The target is a uroporphyrinogen decarboxylase (URO-D) domain-containing protein from Chloroflexota.

Target sequence: MAGLSKRERVEAALRGEEVDRPPVAAWRHFIPAERQPSTLAQASLQDFFTFDWDWLKVNPRATYYAEAWGNRYDFERYNGVFPALLEGPLNTPADLEKIQPLSGVDGVFAEHIELVRLIKEGIQGAHFVQTVFSPLSVLAFLSARPKTHTQDAIVQAQYEGLRRLLDENPQGVHAALENIAVTLARYAAAVVEAGASGIFFAIVKLAREGVLTREEYATFGKPYDLKVLAAVQGAAFNLLHVCGPAVYFDLVADYPVHAINWASVNQRNPTIAEARHQIDKALIGGVDEAGALQHGTPEEVLAEAHAAIEAGRGGRFLLAPGCGVAMDAPPANLQALRRSVEQV

Starting minibinder sequence: NENVEIELERFERRLKLAETVAGGPNPEVDKLRKKIQAKLAEAEQAFDDAKSDDDRDEAYELLEKYSLKLNKLVVKLYRKLAREKEARERAQ

Modelled complex:
């Protein structure tokens, strides 16, 4: 079989057609480059070509959706991938009425549409996807008021803030989510029009045990997720990312996307082998971004990746981590991940 | 605590890769497994004892510190077992 282009390889994997090798990719944040479209586009393209990934997941700063509705951050004070929160509009459940629909193409959204255009110009025909957070994830970011600026405190504040809104003003939550979903649908459509192959639709640690019940996600998450995804259903490459352990896999299995990415190595989640019998979508995963890839040797990474490739063999499979890799992930280990798909 | 559980699972997956290289169950892997379990139990206790956000932040720092040290031990053991596997294969 003659070698496929990156674009052809991704498309063949999505369709369950014969591939010359599994497509492979990883993604990470680029700080401080994420502050501007030009620097983020340059860093993203450099990483993509350096490691020879088969598709590019555009990975903008996590805060930009909340910035659109008025959260302000100190971009000189990062902890991990989060800049320090200075202030925002959603401080009490009554403030939900401040979350009004936006155009989806102005301000910070226009900034990230320009990012898509710059990546389109440089990607040399490969597939790439823009990250779009779920409406409920955006609301969680808007609601968070951490007591300290640590990654754990920020995540816990997202959960606590969202819980308070759901308990105290569920009607206001529905209204705000409608307005967020309409805005993100407009934005996602503009992203695809600007040249992205589709979106990486991210449910950020909310569709899982221990945070929301299944019924709460079905009520407050899924209807609004589907509104955003409907706006890009004609795109070539839409992915669902379901973050965390113990995800409600069956609840999101029918989402209108081409592929699903999750932490497939976590024992509370379905494995690649289990999931291929449960859904009619391409499966993206197989390696632990914070295991051997971060802390092990290239040989450990190869062994882990080869096990994942074997589990995906004969199906619609793309090799990737379950989530983004650290900015300081060892280059030799990322190179080993890329090499793992050779001669398989 | 969920973070401790994730780290335990992560280490166990890497120890299983090491057992494959060793050709099956291995006393050195078993010894390291027990050490990992003991150190991460200390981190779990720090989360259980936490009474403030600062205490929880300290518990996360302890988990990270132990995980980094344990990761180095896993790398060292994996490399040792890989060299022993090569030596056995040459003797055949």
């Amino acid at each position: 079989m003659a070698g496929l282009s990156k674009r052809e390889r991704v498309e063949a994997a999505l369709r369950g057609e014969e591939v010359d090798r599994p497509p492979v990719a990883a993604w990470r944040h680029f700080i401080p480059a994420e502050r501007q479209p030009s620097t983020l586009a340059q860093a993203s393209l450099q990483d993509f070509f350096t490691f020879d990934w088969d598709w590019l997941k555009v990975n903008p700063r996590a805060t930009y959706y909340a910035e659109a509705w008025g959260n302000r951050y100190d971009f000189e004070r990062y902890n991990g991938v989060f800049p320090a929160l200075l202030e925002g509009p959603l401080n009490t459940p009554a403030d939900l009425e401040k979350i009004q629909p936006l155009s989806g193409v102005d301000g910070v959204f226009a900034e990230h549409i320009e990012l898509v255009r710059l990546i389109k110009e440089g990607i040399q025909g490969a597939h790439f996807v823009q990250t779009v957070f779920s409406p409920l994830s955006v609301l969680a970011f808007l609601s968070a008021r951490p007591k300290t600026h640590t990654q754990d405190a920020i995540v816990q504040a997202q959960y606590e803030g969202l819980r308070r809104l759901l308990d105290e003003n569920p009607q206001g939550v529905h209204a705000a989510l409608e307005n967020i979903a309409v805005t993100l649908a407009r934005y996602a459509a503009a992203v695809v029009e600007a040249g992205a192959s589709g979106i990486f639709f991210a449910i950020v640690k909310l569709a899982r045990e221990g945070v929301l019940t299944r019924e709460e996600y079905a009520t407050f998450g899924k209807p609004y997720d589907l509104k955003v995804l409907a706006a890009v259903q004609g795109a070539a490459f839409n992915l669902l990312h379901v973050c965390g352990p113990a995800v409600y896999f069956d609840l999101v299995a029918d989402y209108p996307v081409h592929a699903i990415n999750w932490a497939s190595v976590n024992q509370r989640n379905p494995t690649i082998a289990e999931a291929r019998h449960q859904i009619d979508k391409a499966l993206i995963g197989g390696v632990d971004e914070a295991g051997a890839l971060q802390h092990g040797t290239p040989e450990e990474v190869l062994a882990e990746a080869h096990a994942a490739i074997e589990a995906g063999r004969g199906g619609r499979f793309l090799l990737a981590p379950g989530c983004g890799v650290a900015m300081d992930a060892p280059p030799a280990n990322l190179q080993a991940l890329r090499r793992s798909v050779e001669q398989v | 605590n969920e973070n401790v559980e994730i780290e335990l699972e992560r280490f166990e997956r890497r120890l299983k890769l090491a057992e494959t290289v060793a050709g099956g169950p291995n006393p050195e892997v078993d010894k390291l497994r027990k050490k990992i379990q003991a150190k991460l139990a200390e981190a779990e206790q720090a989360f259980d004892d936490a009474k403030s956000d600062d205490d929880r932040d300290e518990a996360y720092e302890l988990l990270e510190k132990y995980s980094l040290k344990l990761n180095k031990l896993v790398v060292k053991l994996y490399r040792k077992l890989a060299r022993e596997k090569e030596a056995r294969e040459r003797a055949q």

All structures and binding effects described here are predictions from modelled interfaces, not measurements.

The first edit, L17R, replaces a leucine on binder helix 1 that rests against target A303. The variant is predicted to have far lower affinity than the starting design, which remains the current lead. No reliable bound arrangement emerges, but a long, charged side chain probably fits poorly against this small nonpolar spot.

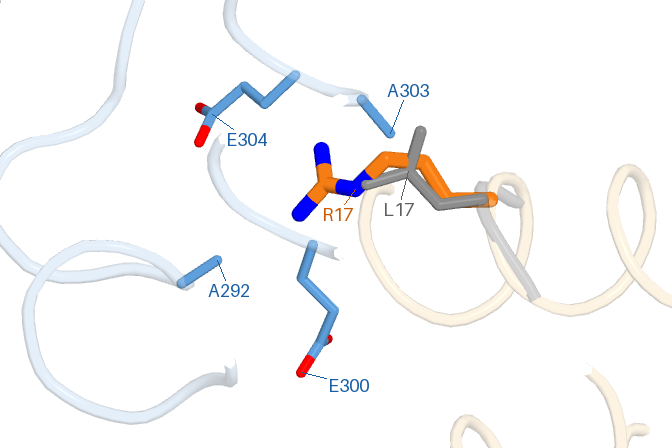
L17R overlaid on the earlier pose, with the old side chain in gray, the new one in orange, and target A292, E300, A303 and E304 in blue. Each close-up shows one of several predicted models, with close polar atoms joined by dashes; some don't hold up in repeat predictions, and the text doesn't count them.

R14V removes a helix 1 arginine that touches target A292 and forms a salt bridge with target E300. Once it is introduced, the modelled interaction weakens sharply. The variant cannot be placed with confidence, plausibly because valine has neither the reach nor the charge to pair with E300.

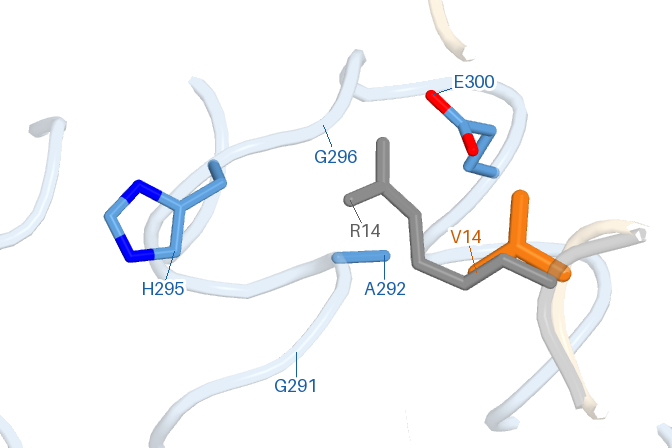
R14V overlaid on the earlier pose, near target A292, H295 and E300.

R10M alters a helix 1 arginine that lies against target loop residues D288, A290 and G291, making a salt bridge to D288 and a hydrogen bond to the A290 backbone. This variant is expected to be much the weaker binder. Methionine retains only the G291 contact, which suggests that a long side chain is insufficient without arginine's charge and hydrogen-bond donors.

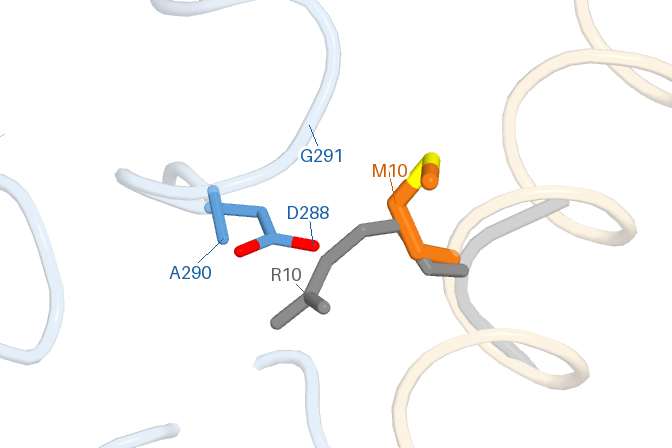
R10M beside target D288, A290 and G291.

On binder helix 3, N71H replaces an asparagine that sits against target H295. The edit is predicted to be strongly affinity-enhancing, and the variant becomes the current lead. Histidine meets the same partner, and its ring may offer H295 a broader packing surface. Elsewhere, binder E2 loses contact with target P245, binder R14 with target A292, and binder E9 gives up a hydrogen bond to target N266, so the contacts alone do not explain the gain.

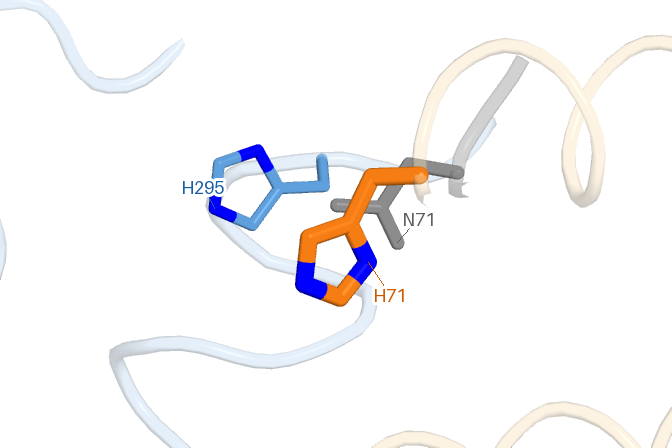
N71H beside target H295.

E2Q, made with H71 in place, neutralizes a helix 1 glutamate that forms a salt bridge with target R208. With this edit, the computed interaction becomes far weaker, and the binding geometry is uncertain. Since glutamine nearly matches glutamate in size, the missing negative charge is the likely cause.

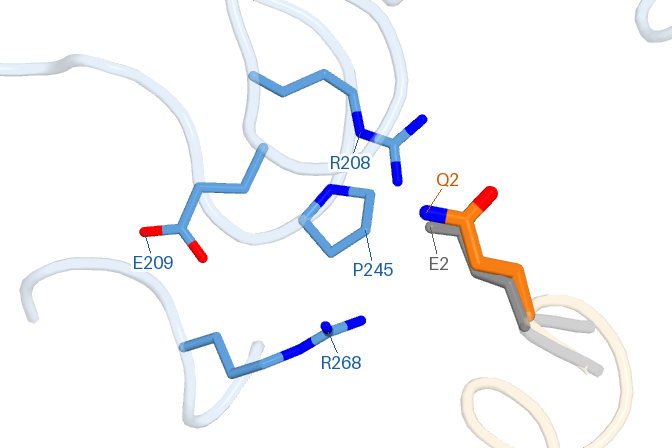
E2Q overlaid on the earlier pose, near target R208, P245 and R268.

Y78H puts a smaller ring in place of a helix 3 tyrosine that leans on target E300. The variant is predicted to bind about as well as the current lead and is not carried forward. Histidine keeps the contact and adds a hydrogen bond to E300. Binder R56 also gains a salt bridge to target D152, and binder D57 a hydrogen bond to target T148. These polar additions may do little more than repay the cost of displacing water.

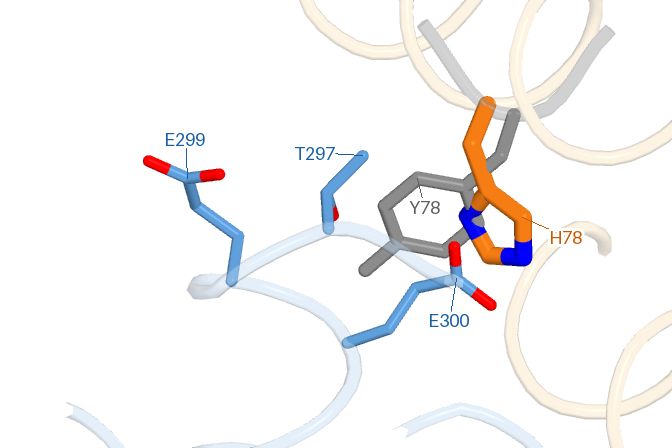
Y78H with target T297, E299 and E300.

R14E reverses the charge of binder R14, which in the current lead touches target H295 and pairs with target E300. The prediction marks the variant as severely affinity-lowering. It yields no dependable complex, although glutamate would be expected to repel E300. Together with R14V, this points to a need for a long, positive side chain here.

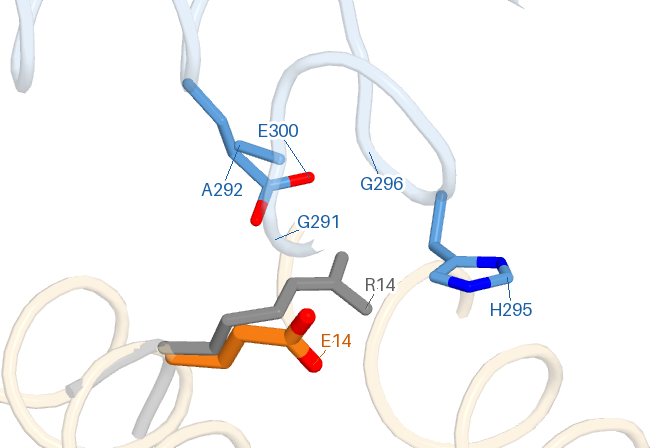
R14E overlaid on the earlier pose, near target A292, H295 and E300.

N3Y enlarges a helix 1 asparagine that only grazes target D152. Once tyrosine is introduced, the predicted interaction weakens. Yet the ring lies against D152 and hydrogen-bonds to it, while binder E2 regains target P245 and binder E9 its bond to target N266. The contacts do not account for the loss, though fitting a bulky ring beside a carboxylate may carry a cost.

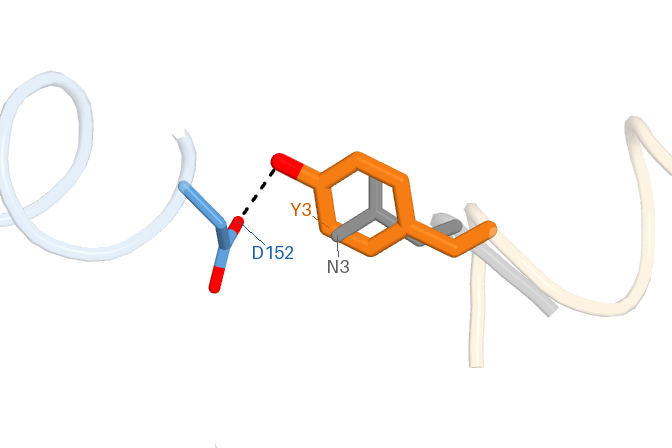
N3Y beside target D152.

L17V shortens the binder leucine, now in only marginal contact with target E300 and A303. The variant is modelled as neither appreciably stronger nor weaker, and leucine stays. Valine just brushes A303, while binder D57 gains a hydrogen bond to target T148 and binder Y78 a contact with target E299. Set beside L17R, the result suggests a peripheral position that accepts modest nonpolar side chains but not arginine's length or charge.

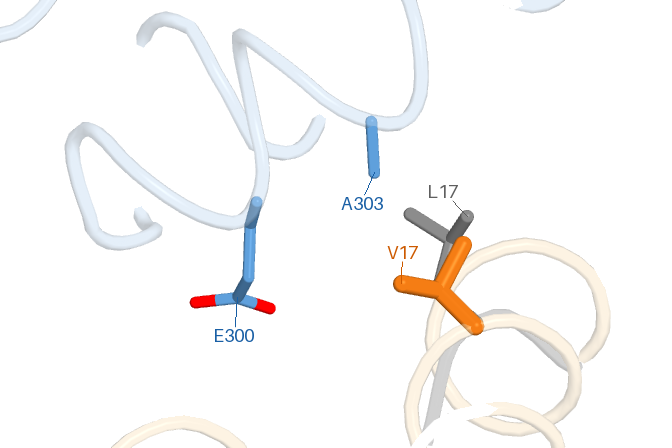
L17V with target E300 and A303.

E61D trims a helix 3 glutamate that scarcely reaches target T150. The edit is computed to be affinity-preserving and is not retained. Aspartate has no stable partner on the target, so the original contact probably contributes little. Binder E2 picks up target P245 and binder E5 forms a salt bridge with target R268, without evident net benefit.

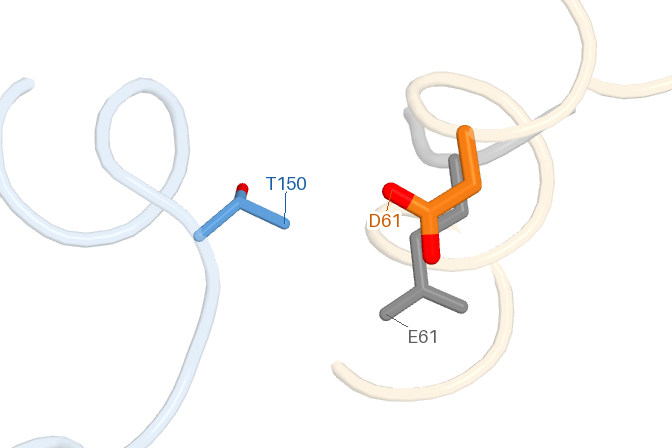
E61D near target T150.

E9K places a positive charge on helix 1 where glutamate touches and hydrogen-bonds to target Q267. With lysine present, the modelled interaction weakens greatly. No trustworthy placement is available to inspect, but lysine cannot accept a hydrogen bond as a carboxylate does, and it may be repelled by neighbouring target R268.

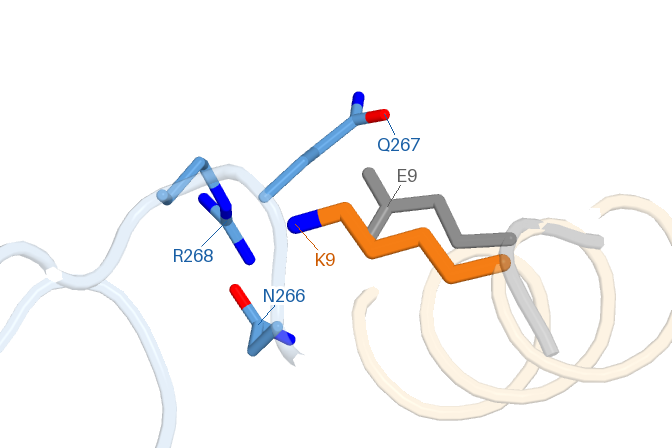
E9K overlaid on the earlier pose, near target N266, Q267 and R268.

V75T exchanges a methyl group for a hydroxyl on a helix 3 valine that rests on target G296. The variant is predicted to be the stronger binder and becomes the current lead, carrying N71H/V75T. Threonine preserves the G296 contact and hydrogen-bonds to the backbone of target H295. The gain probably comes from keeping valine's branched shape while giving the loop backbone a polar partner.

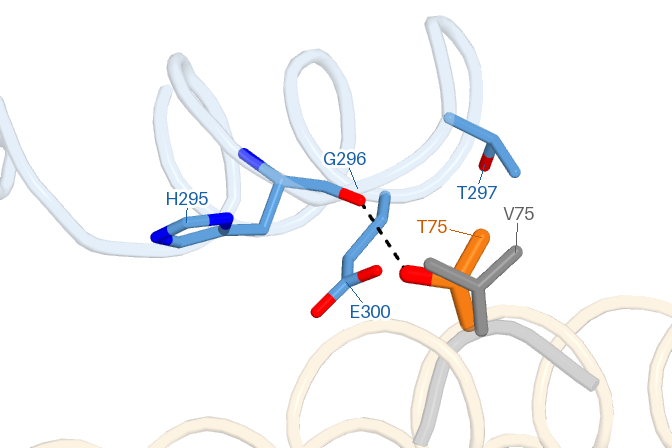
V75T with target H295, G296, T297 and E300.

Y60W enlarges a helix 3 aromatic residue that lies across target T150 and D152. Predicted affinity is essentially preserved, and tyrosine is kept. Tryptophan covers the same residues, while binder D57 no longer packs against target T148, nor binder E61 against T150. Either ring appears adequate for this surface.

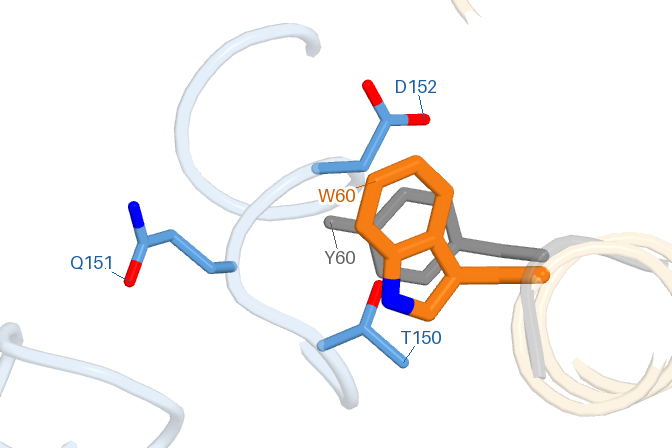
Y60W with target T150, Q151 and D152.

E9D shortens binder E9, which in the current lead rests against target Q267. After this edit, the computed interaction persists largely unaltered, and the current lead stands. Aspartate keeps that contact and forms hydrogen bonds with target N266 and the Q267 backbone. In light of E9K, the acidic group seems to matter more than its exact reach.

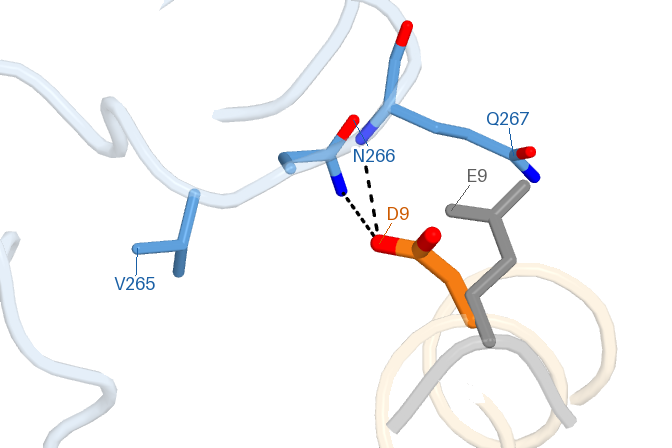
E9D with target V265, N266 and Q267.

The best design overall is N71H/V75T, which has a confidently modelled interface and is predicted to bind far more strongly than the starting design.

Final sequence: NENVEIELERFERRLKLAETVAGGPNPEVDKLRKKIQAKLAEAEQAFDDAKSDDDRDEAYELLEKYSLKLHKLVTKLYRKLAREKEARERAQ

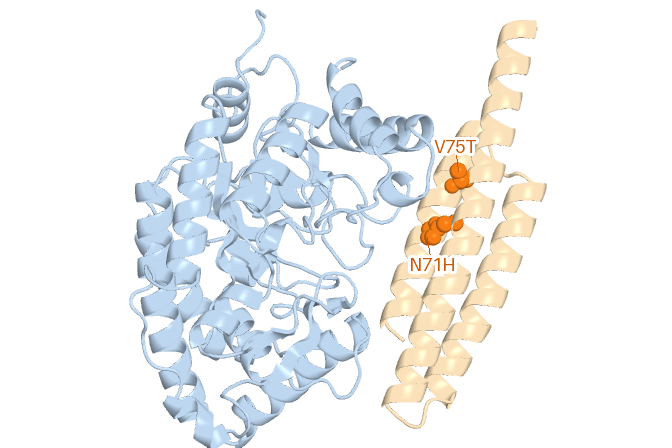
The final complex, with the target in pale blue, the binder in pale orange, and binder H71 and T75 as orange spheres.

The predictions favor a binder whose helix 1 complements the target's charges. That means arginine at binder positions 10 and 14, facing target D288 and E300 respectively, glutamate at position 2 for target R208, and either acidic residue at position 9 beside target Q267. Binder R13 also pairs with D288, though no variant tests it. On helix 3, they favor histidine at position 71 against target H295 and threonine at position 75, which engages the backbone of the same loop.

There is more latitude at binder positions 17 (leucine or valine), 60 (tyrosine or tryptophan), 61 (glutamate or aspartate) and 78 (tyrosine or histidine). The predictions disfavor removing the charge at positions 2, 10 or 14, reversing it at 9 or 14, and placing arginine at 17 or tyrosine at 3. Added contacts alone are an unreliable guide to stronger predicted binding.